Interviewer: The target is the ribosomal silencing factor RsfS from Alphaproteobacteria: MLSLIKSTLEDDKAEDLVTIDLTDKTSLADHMVIATGSSSRRVAAMAEHIVEAIKDAGQGRASAEGTEQGDWVLVDTGDVIVHLFRPEVRAFYNIEEMWGVENPALKQQAARLY

The starting nanobody is: QVQLVESGGGLVQPGGSLRLSCVASGFTYIEGYVTVMGWFRQAPGKEREGLSRINLGPSGATSYSDSVKGRFTISRDNAKNTVYLQMNSLKPEDTAVYYCAREYLSLRERRTTYYWGQGTQVTVSS

Co-folded model of the target and the binder:
Amino acid sequence: MLSLIKSTLEDDKAEDLVTIDLTDKTSLADHMVIATGSSSRRVAAMAEHIVEAIKDAGQGRASAEGTEQGDWVLVDTGDVIVHLFRPEVRAFYNIEEMWGVENPALKQQAARLY
Amino acid sequence: QVQLVESGGGLVQPGGSLRLSCVASGFTYIEGYVTVMGWFRQAPGKEREGLSRINLGPSGATSYSDSVKGRFTISRDNAKNTVYLQMNSLKPEDTAVYYCAREYLSLRERRTTYYWGQGTQVTVSS
Repeated sequence: MLSLIKSTLEDDKAEDLVTIDLTDKTSLADHMVIATGSSSRRVAAMAEHIVEAIKDAGQGRASAEGTEQGDWVLVDTGDVIVHLFRPEVRAFYNIEEMWGVENPALKQQAARLY
Repeated sequence: QVQLVESGGGLVQPGGSLRLSCVASGFTYIEGYVTVMGWFRQAPGKEREGLSRINLGPSGATSYSDSVKGRFTISRDNAKNTVYLQMNSLKPEDTAVYYCAREYLSLRERRTTYYWGQGTQVTVSS
């Protein structure tokens, strides 16, 4: 599952791909994948391609939320949770911070205070 | 429903110290959310100002506004569901109502929820 998702995102030229191993940190999922798309359309397309790739591989079901807006899309596959962002939105939510992982988007923006 | 209760406010002389507490109740689960606590203040006739935040997840990351950096320290006690703001070297311009806020960002629903406390008055006067 994880390798299929990563290869799909790499083929779609996702930027700043981060993978977080969650197996000893939470029961939420085994892995979290975070990546950046250059536009809302790219972000939505990346999410749709993941959903289709999983369906085509017969590896279960995935759901995507937020494709209409495309600024932040969640793809939930059960064991892997994928967050896809536009760059400024990724800096704003800064979900990497919870795990002590560097957020590539913050190299160019001040940390949010609220 | 989550309820936030601030305490520790009061009257203090310039140069003095106070420790604010924010106790969360009705909170039943942190797993599956990015949870951030923050402290804000609002003086009469001014806009609400963000002061400090702490990530309640594994990293415990903190940040501060320039107006309080070096004087204020945010900390947490997860066992008590409590976040603190230690305020040192207090000045008359720190006089305000201080609020805590909690942000929950669901990692499976892509939803953010905000909760605010009722506030506690801090008055710095000689």

Designer: All structures and changes in binding here are computed predictions, with no measurement to confirm them.

Interviewer: With each chain numbered sequentially, the first design has Val36→Glu and Gly38→Leu in the binder's CDR1. What happens?

Designer: The predicted effect is strongly negative. Neither original residue touches the target consistently, and the variant cannot be placed on it reliably. A new charge and extra bulk may disturb the nanobody's own packing. The start remains the running best.

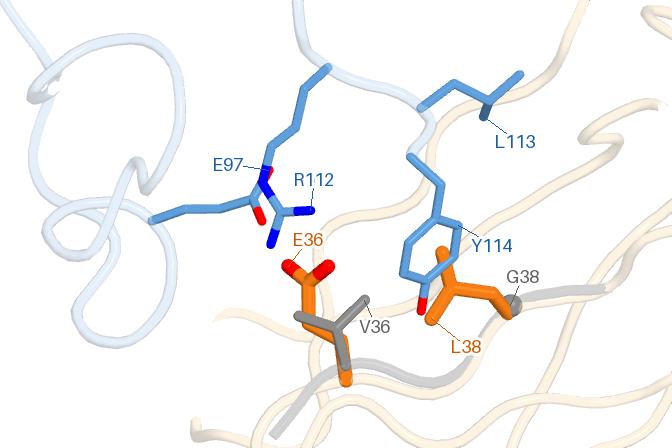
Val36→Glu and Gly38→Leu overlaid on the earlier pose, with old side chains gray, new ones orange, and target Glu97, Arg112, Leu113 and Tyr114 blue. Dashes in these pictures mark polar contacts in a single prediction; the discussion ignores those that don't recur across predictions.

Interviewer: What about Gly57→Met in CDR2 with Glu103→Tyr in CDR3?

Designer: This pair has a large negative predicted effect. No dependable binding arrangement emerges, and since neither original residue has a lasting target contact, the contacts do not explain why.

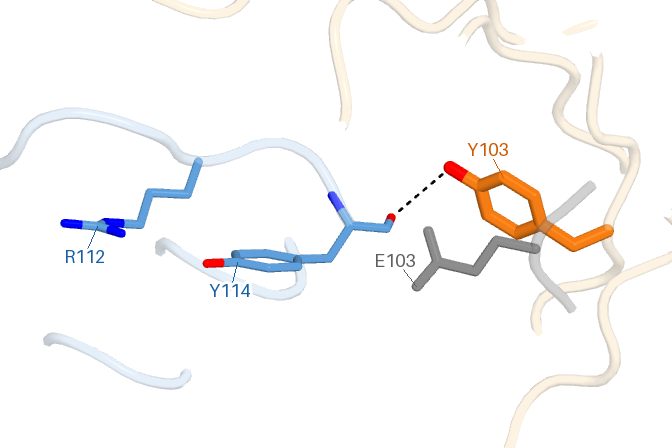
Glu103→Tyr with target Arg112 and Tyr114.

Interviewer: And Glu31→Met in CDR1 with Arg108→Lys in CDR3?

Designer: The prediction is sharply negative. Glu31 hydrogen-bonds to target Thr26, while Arg108 bonds to the backbone of target Leu28 and rests against Leu28 and Ile81. The variant's placement is uncertain. Methionine lacks the carboxylate, and lysine keeps the charge without arginine's broad hydrogen-bonding group, so either could be responsible.

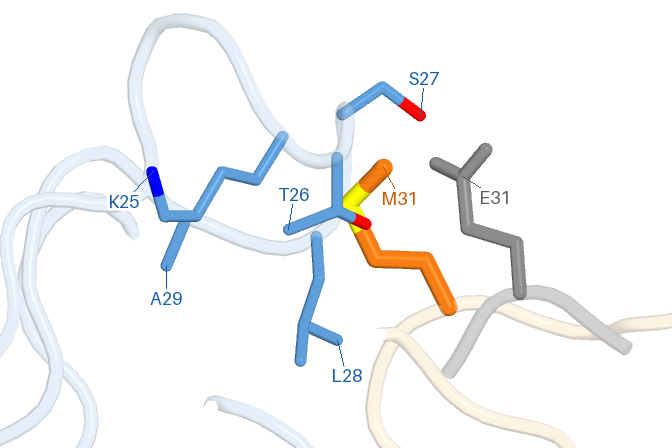
Glu31→Met overlaid on the earlier pose, with target Lys25, Thr26 and Leu28.

Interviewer: How does Arg53→Asn in CDR2 fare with Leu105→Phe in CDR3?

Designer: Its predicted effect is very negative. Arg53 has no regular partner, but Leu105 lies against target Trp72 and Tyr93. Phenylalanine might crowd those rings, though there is no trustworthy model of the new complex to show it.

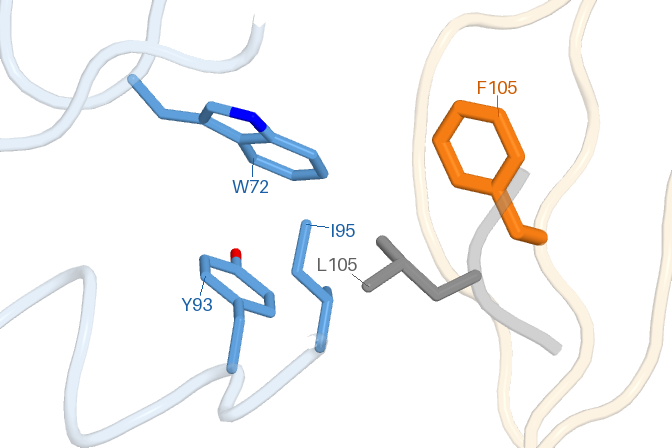
Leu105→Phe overlaid on the earlier pose, with target Trp72, Tyr93 and Ile95.

Interviewer: At the same positions, what do Arg53→Ser and Leu105→Ile do?

Designer: They come out strongly negative in the prediction, with the binding mode unresolved. Isoleucine preserves the size and hydrophobicity of the leucine beside target Trp72 and Tyr93, whereas serine removes a long, charged side chain. This pair alone cannot separate their effects.

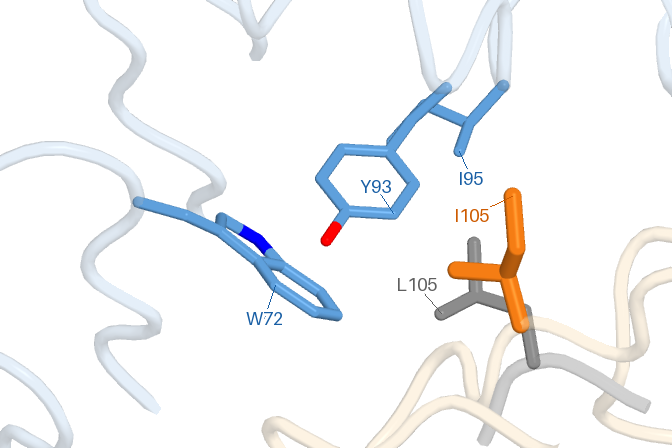
Leu105→Ile with target Trp72, Tyr93 and Ile95.

Interviewer: Suppose Leu105→Ile comes with Glu31→Pro instead?

Designer: The predicted effect is positive, and this becomes the running best. Pro31 gives up the hydrogen bond to target Thr26, Ile105 keeps contact with target Trp72 and Tyr93, and the binder shifts position. Isoleucine can evidently fit, which casts suspicion on Arg53→Ser in the previous design.

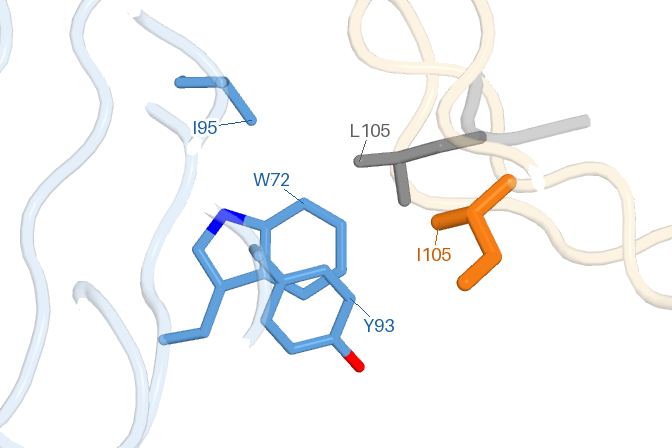
Leu105→Ile beside target Trp72, Tyr93 and Ile95.

Interviewer: From there, what about Gly57→Asn in CDR2 and Leu107→Val in CDR3?

Designer: Together they have a positive predicted effect, and both carry forward. Gly57 only grazes target Glu97, while asparagine also brushes Tyr93 and Asn94. Val107 retains leucine's backbone hydrogen bond to target His83 and its contacts with Ile95 and Met98, but trades packing against His83 for Met32. The shorter side chain may suit this hydrophobic patch. The gain comes despite binder Asn55 leaving target Phe92 and binder Ser59 losing hydrogen bonds to target Asn94 and Glu97.

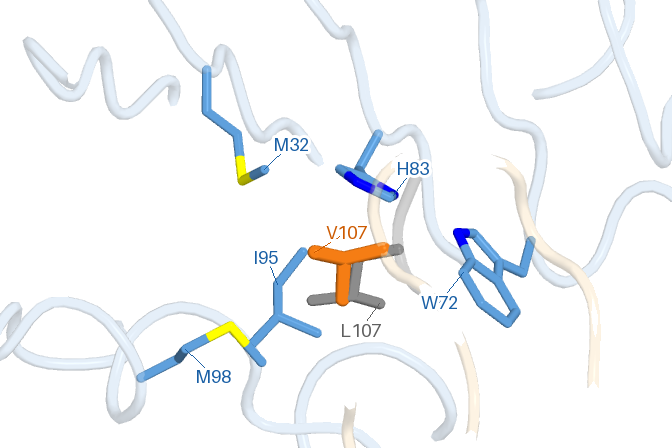
Leu107→Val with target Met32, His83, Ile95 and Met98.

Interviewer: What follows from Ile54→Gly in CDR2 and Arg108→Gly in CDR3?

Designer: A large negative effect is predicted, and the complex becomes uncertain. Ile54 only skims target Phe92, but Arg108 now has a salt bridge to target Asp76 alongside its Leu28 and Ile81 contacts. Glycine cannot supply those side-chain interactions, and may also loosen both loops.

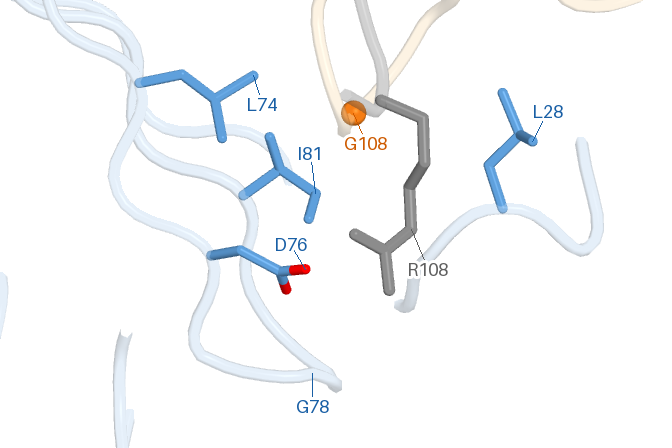
Arg108→Gly overlaid on the earlier pose, with target Leu28, Asp76 and Ile81.

Interviewer: How about Ala61→Gly in CDR2 with Val107→Leu?

Designer: The predicted effect is heavily negative. Ala61 sits against target Phe92, which glycine hardly reaches. Leu107 keeps the backbone bond and its contacts with target Ile95 and Met98, but exchanges Met32 for Trp72 and His83. Binder Asn55 regains target Phe92, and binder Arg110 forms a salt bridge with target Asp71, yet neither compensates. This fits a preference for valine, although the missing alanine methyl could also matter.

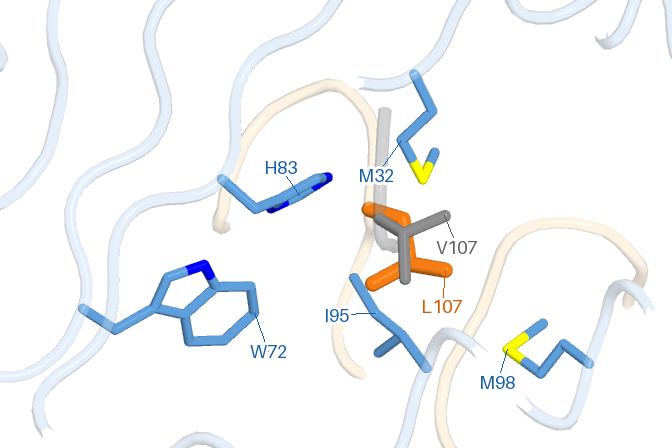
Val107→Leu with target Met32, Trp72, His83, Ile95 and Met98.

Interviewer: And the CDR3 neighbours Ile105→Leu and Ser106→Thr?

Designer: Their predicted effect is strongly negative. Leu105 holds target Trp72 but loses Tyr93, and Thr106 loses serine's faint touch on Trp72. Binder Val34 gains target Ile95 and Met98, and binder Val36 gains Tyr93. Meanwhile, Val107 loses its hold on target His83, Ile95 and Met98, suggesting that small changes in branching can unseat this stretch of loop.

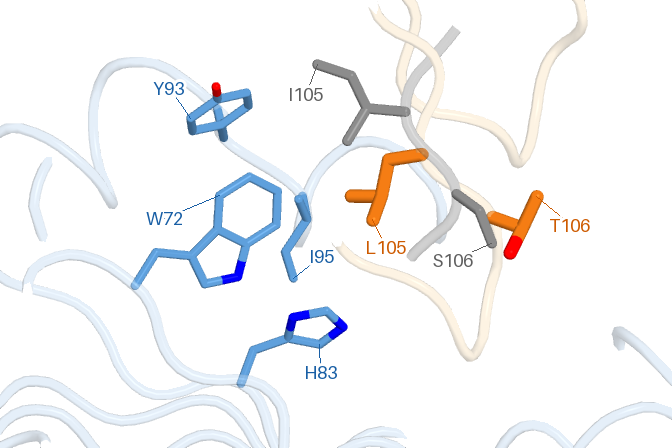
Ile105→Leu and Ser106→Thr with target Trp72, His83, Tyr93 and Ile95.

Interviewer: What do Ala61→Leu and Val107→Ser give?

Designer: They give a very negative prediction, without a reliable bound structure. Leucine may be too large where alanine meets target Phe92, and polar serine is probably a poor substitute for valine among target Met32, Ile95 and Met98.

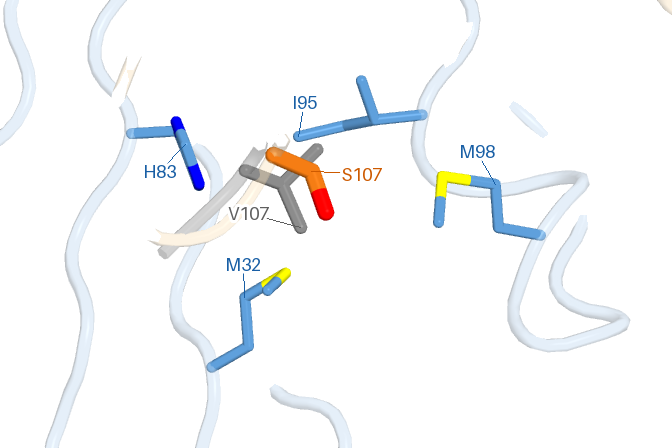
Val107→Ser with target Met32, His83, Ile95 and Met98.

Interviewer: What happens with Ile105→Trp and Val107→Lys?

Designer: The computed effect is negative and large, and the new contacts cannot be trusted. Tryptophan may overfill isoleucine's place beside target Trp72 and Tyr93, while lysine would bring a charge into valine's hydrophobic surroundings.

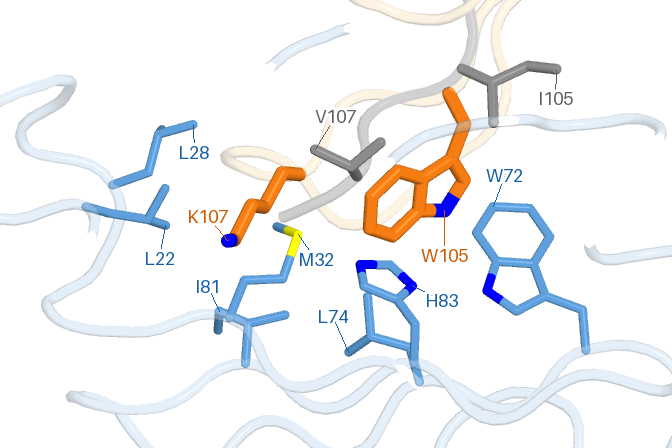
Ile105→Trp and Val107→Lys overlaid on the earlier pose, with target Met32, Trp72 and His83.

Interviewer: And Pro31→Glu in CDR1 with Glu109→Thr in CDR3?

Designer: The predicted effect is positive, making this the running best. Unlike proline, the restored Glu31 lightly touches target Lys25 and Thr26. Position 109 skims target Glu65 and Leu74 both before and after. Elsewhere, binder Asn55 settles against target Phe92, and binder Arg108 gains a hydrogen bond to the backbone of target Gly78. Removing a negative charge near Glu65 and adding one near Lys25 could both help, but neither mutation is isolated.

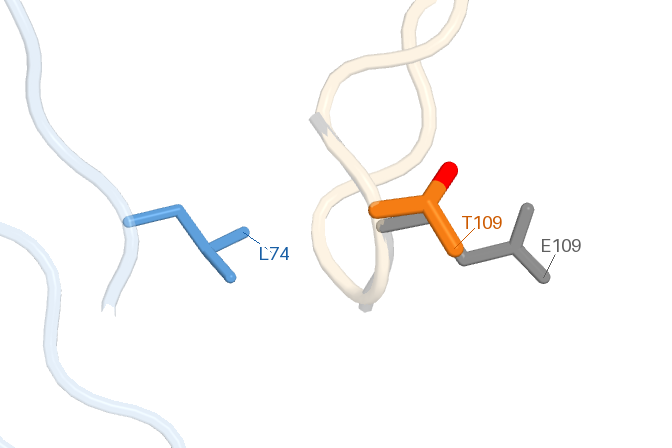
Glu109→Thr with target Leu74.

Interviewer: How do Thr109→Tyr and Arg110→Phe in CDR3 compare?

Designer: Their predicted effect is about neutral, so the running best stands. Tyr109 stays as peripheral as threonine. Phe110 keeps arginine's packing against target Glu65, Trp72 and Leu74 but loses its hydrogen bonds to the Glu65 and Trp72 backbones. Packing may be what matters here, or new bonds from binder Asn57 and Ser59 to target Glu97 may offset the loss.

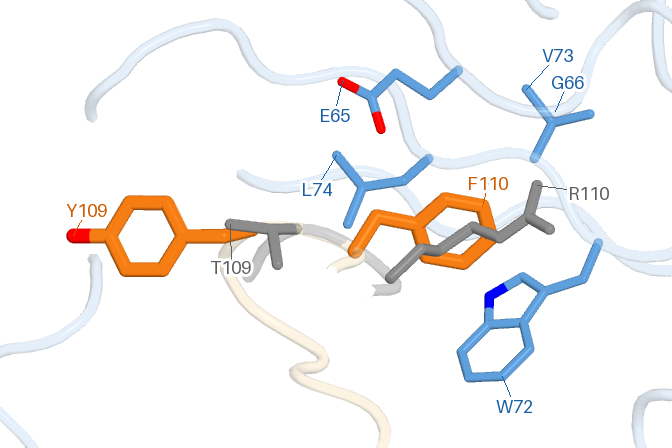
Thr109→Tyr and Arg110→Phe with target Glu65, Trp72 and Leu74.

Interviewer: What about Gly32→Lys in CDR1 with Val107→Ile?

Designer: The prediction is strongly negative, leaving the binder's position in doubt. Gly32 lies just within reach of target Leu28 and Met98, where a long, charged side chain may fit poorly. Isoleucine's extra carbon could also crowd valine's site by target Met32 and Ile95.

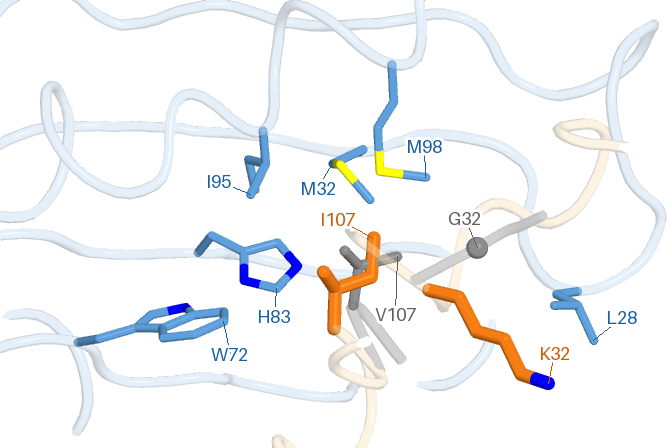
Gly32→Lys and Val107→Ile with target Leu28, Met32, Ile95 and Met98.

Interviewer: And Val34→Ile in CDR1 with Asn57→Gly in CDR2?

Designer: That combination has a large negative predicted effect. Ile34 presses against target Tyr93 and Ile95, which valine only brushes, while Gly57 loses asparagine's light contacts with target Tyr93 and Asn94. Binder Asn55 also parts from target Phe92, and binder Arg108 from target Gly78. Closer packing at one spot may come at the expense of the wider fit.

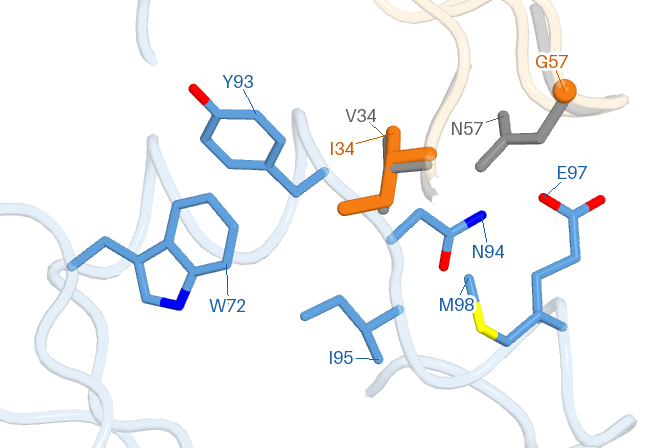
Val34→Ile and Asn57→Gly with target Tyr93, Asn94, Ile95 and Glu97.

Interviewer: What is the outcome of Tyr33→Phe in CDR1 with Arg108→Ser?

Designer: The predicted effect is sharply negative, with no convincing placement. Tyr33 only grazes target Met98, whereas Arg108 engages target Asp76, Gly78 and Ile81. Serine has neither the charge nor the reach to replace it, making that mutation a plausible cause, though an unproven one.

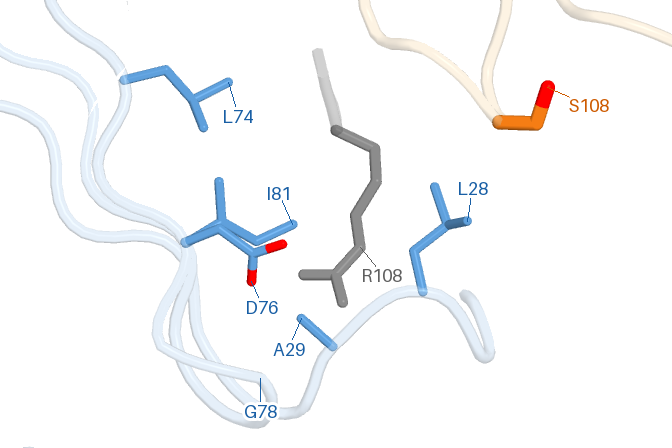
Arg108→Ser overlaid on the earlier pose, with target Asp76, Gly78 and Ile81.

Interviewer: How about Arg53→Lys and Pro58→Glu, both in CDR2?

Designer: The predicted effect is essentially neutral, and neither is kept. Arg53 now rests on target Phe92 and hydrogen-bonds to Tyr93, and lysine preserves only the packing. Glu58 contacts target Glu97 as proline does and adds a bond through its own backbone, but brings like charges together. Binder Asn57 also gains a bond to Glu97, so gains and costs may cancel.

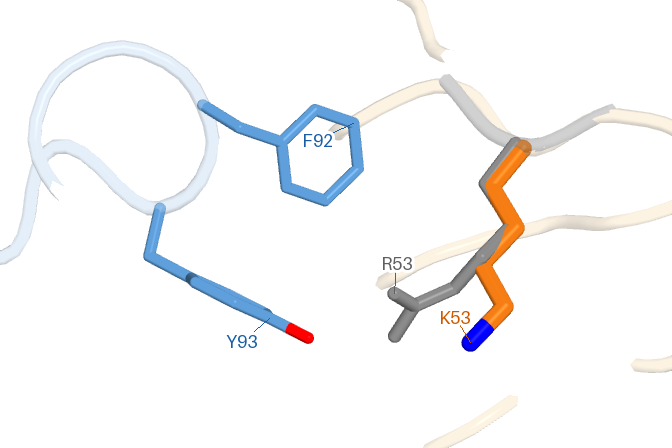
Arg53→Lys with target Phe92 and Tyr93.

Interviewer: And Tyr33→Phe with Ala61→Thr?

Designer: A strongly negative effect is predicted. Position 33 still skims target Met98, but Thr61 loses alanine's contact with target Phe92. The binder shifts, and its Val36, Asn55 and Ser63 also leave that ring. Threonine may be too bulky there, though a role for the lost tyrosine hydroxyl cannot be excluded.

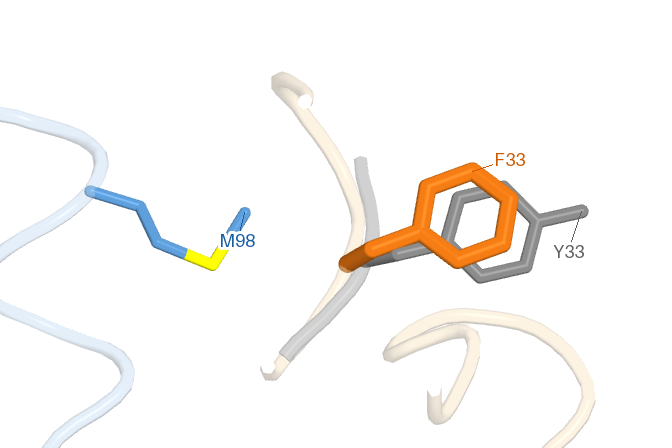
Tyr33→Phe with target Met98.

Interviewer: Which design is best overall?

Designer: The one carrying Gly57→Asn, Leu105→Ile, Leu107→Val and Glu109→Thr, with Glu31 as in the start. Its predicted binding is far better than the start's, and its interface is modelled with confidence. Its sequence is: QVQLVESGGGLVQPGGSLRLSCVASGFTYIEGYVTVMGWFRQAPGKEREGLSRINLNPSGATSYSDSVKGRFTISRDNAKNTVYLQMNSLKPEDTAVYYCAREYISVRTRRTTYYWGQGTQVTVSS

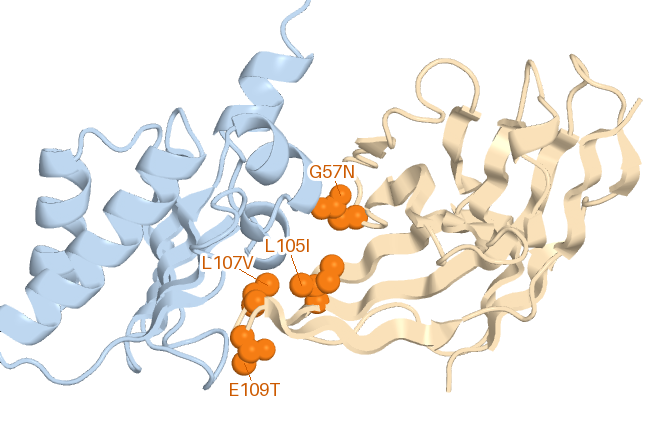
The whole final complex, with the target pale blue, the binder pale orange and side chains that differ from the start as orange spheres.

Interviewer: What does this target want from a binder?

Designer: The predictions favor closely fitted hydrophobic side chains in CDR3: isoleucine at 105 against target Trp72 and Tyr93, and valine at 107 among target Met32, Ile95 and Met98, with its backbone bonded to His83. They favor arginine at 108 to reach target Asp76, Gly78 and Ile81. Position 110 appears to accept arginine or phenylalanine across target Glu65, Trp72 and Leu74.

They also favor surrounding target Phe92 with binder Val36, Arg53, Asn55, Ala61 and framework Ser63, keeping alanine at 61 and a long, positive side chain at 53. At the margins, binder Pro58 meets target Glu97, and the favored design has uncharged polar residues at 57 and 109.

Because the mutations come in pairs, these individual preferences are inferences. Still, the predictions argue against aromatic bulk at 105, larger or polar residues at 107, replacing Arg108, and resizing Ala61.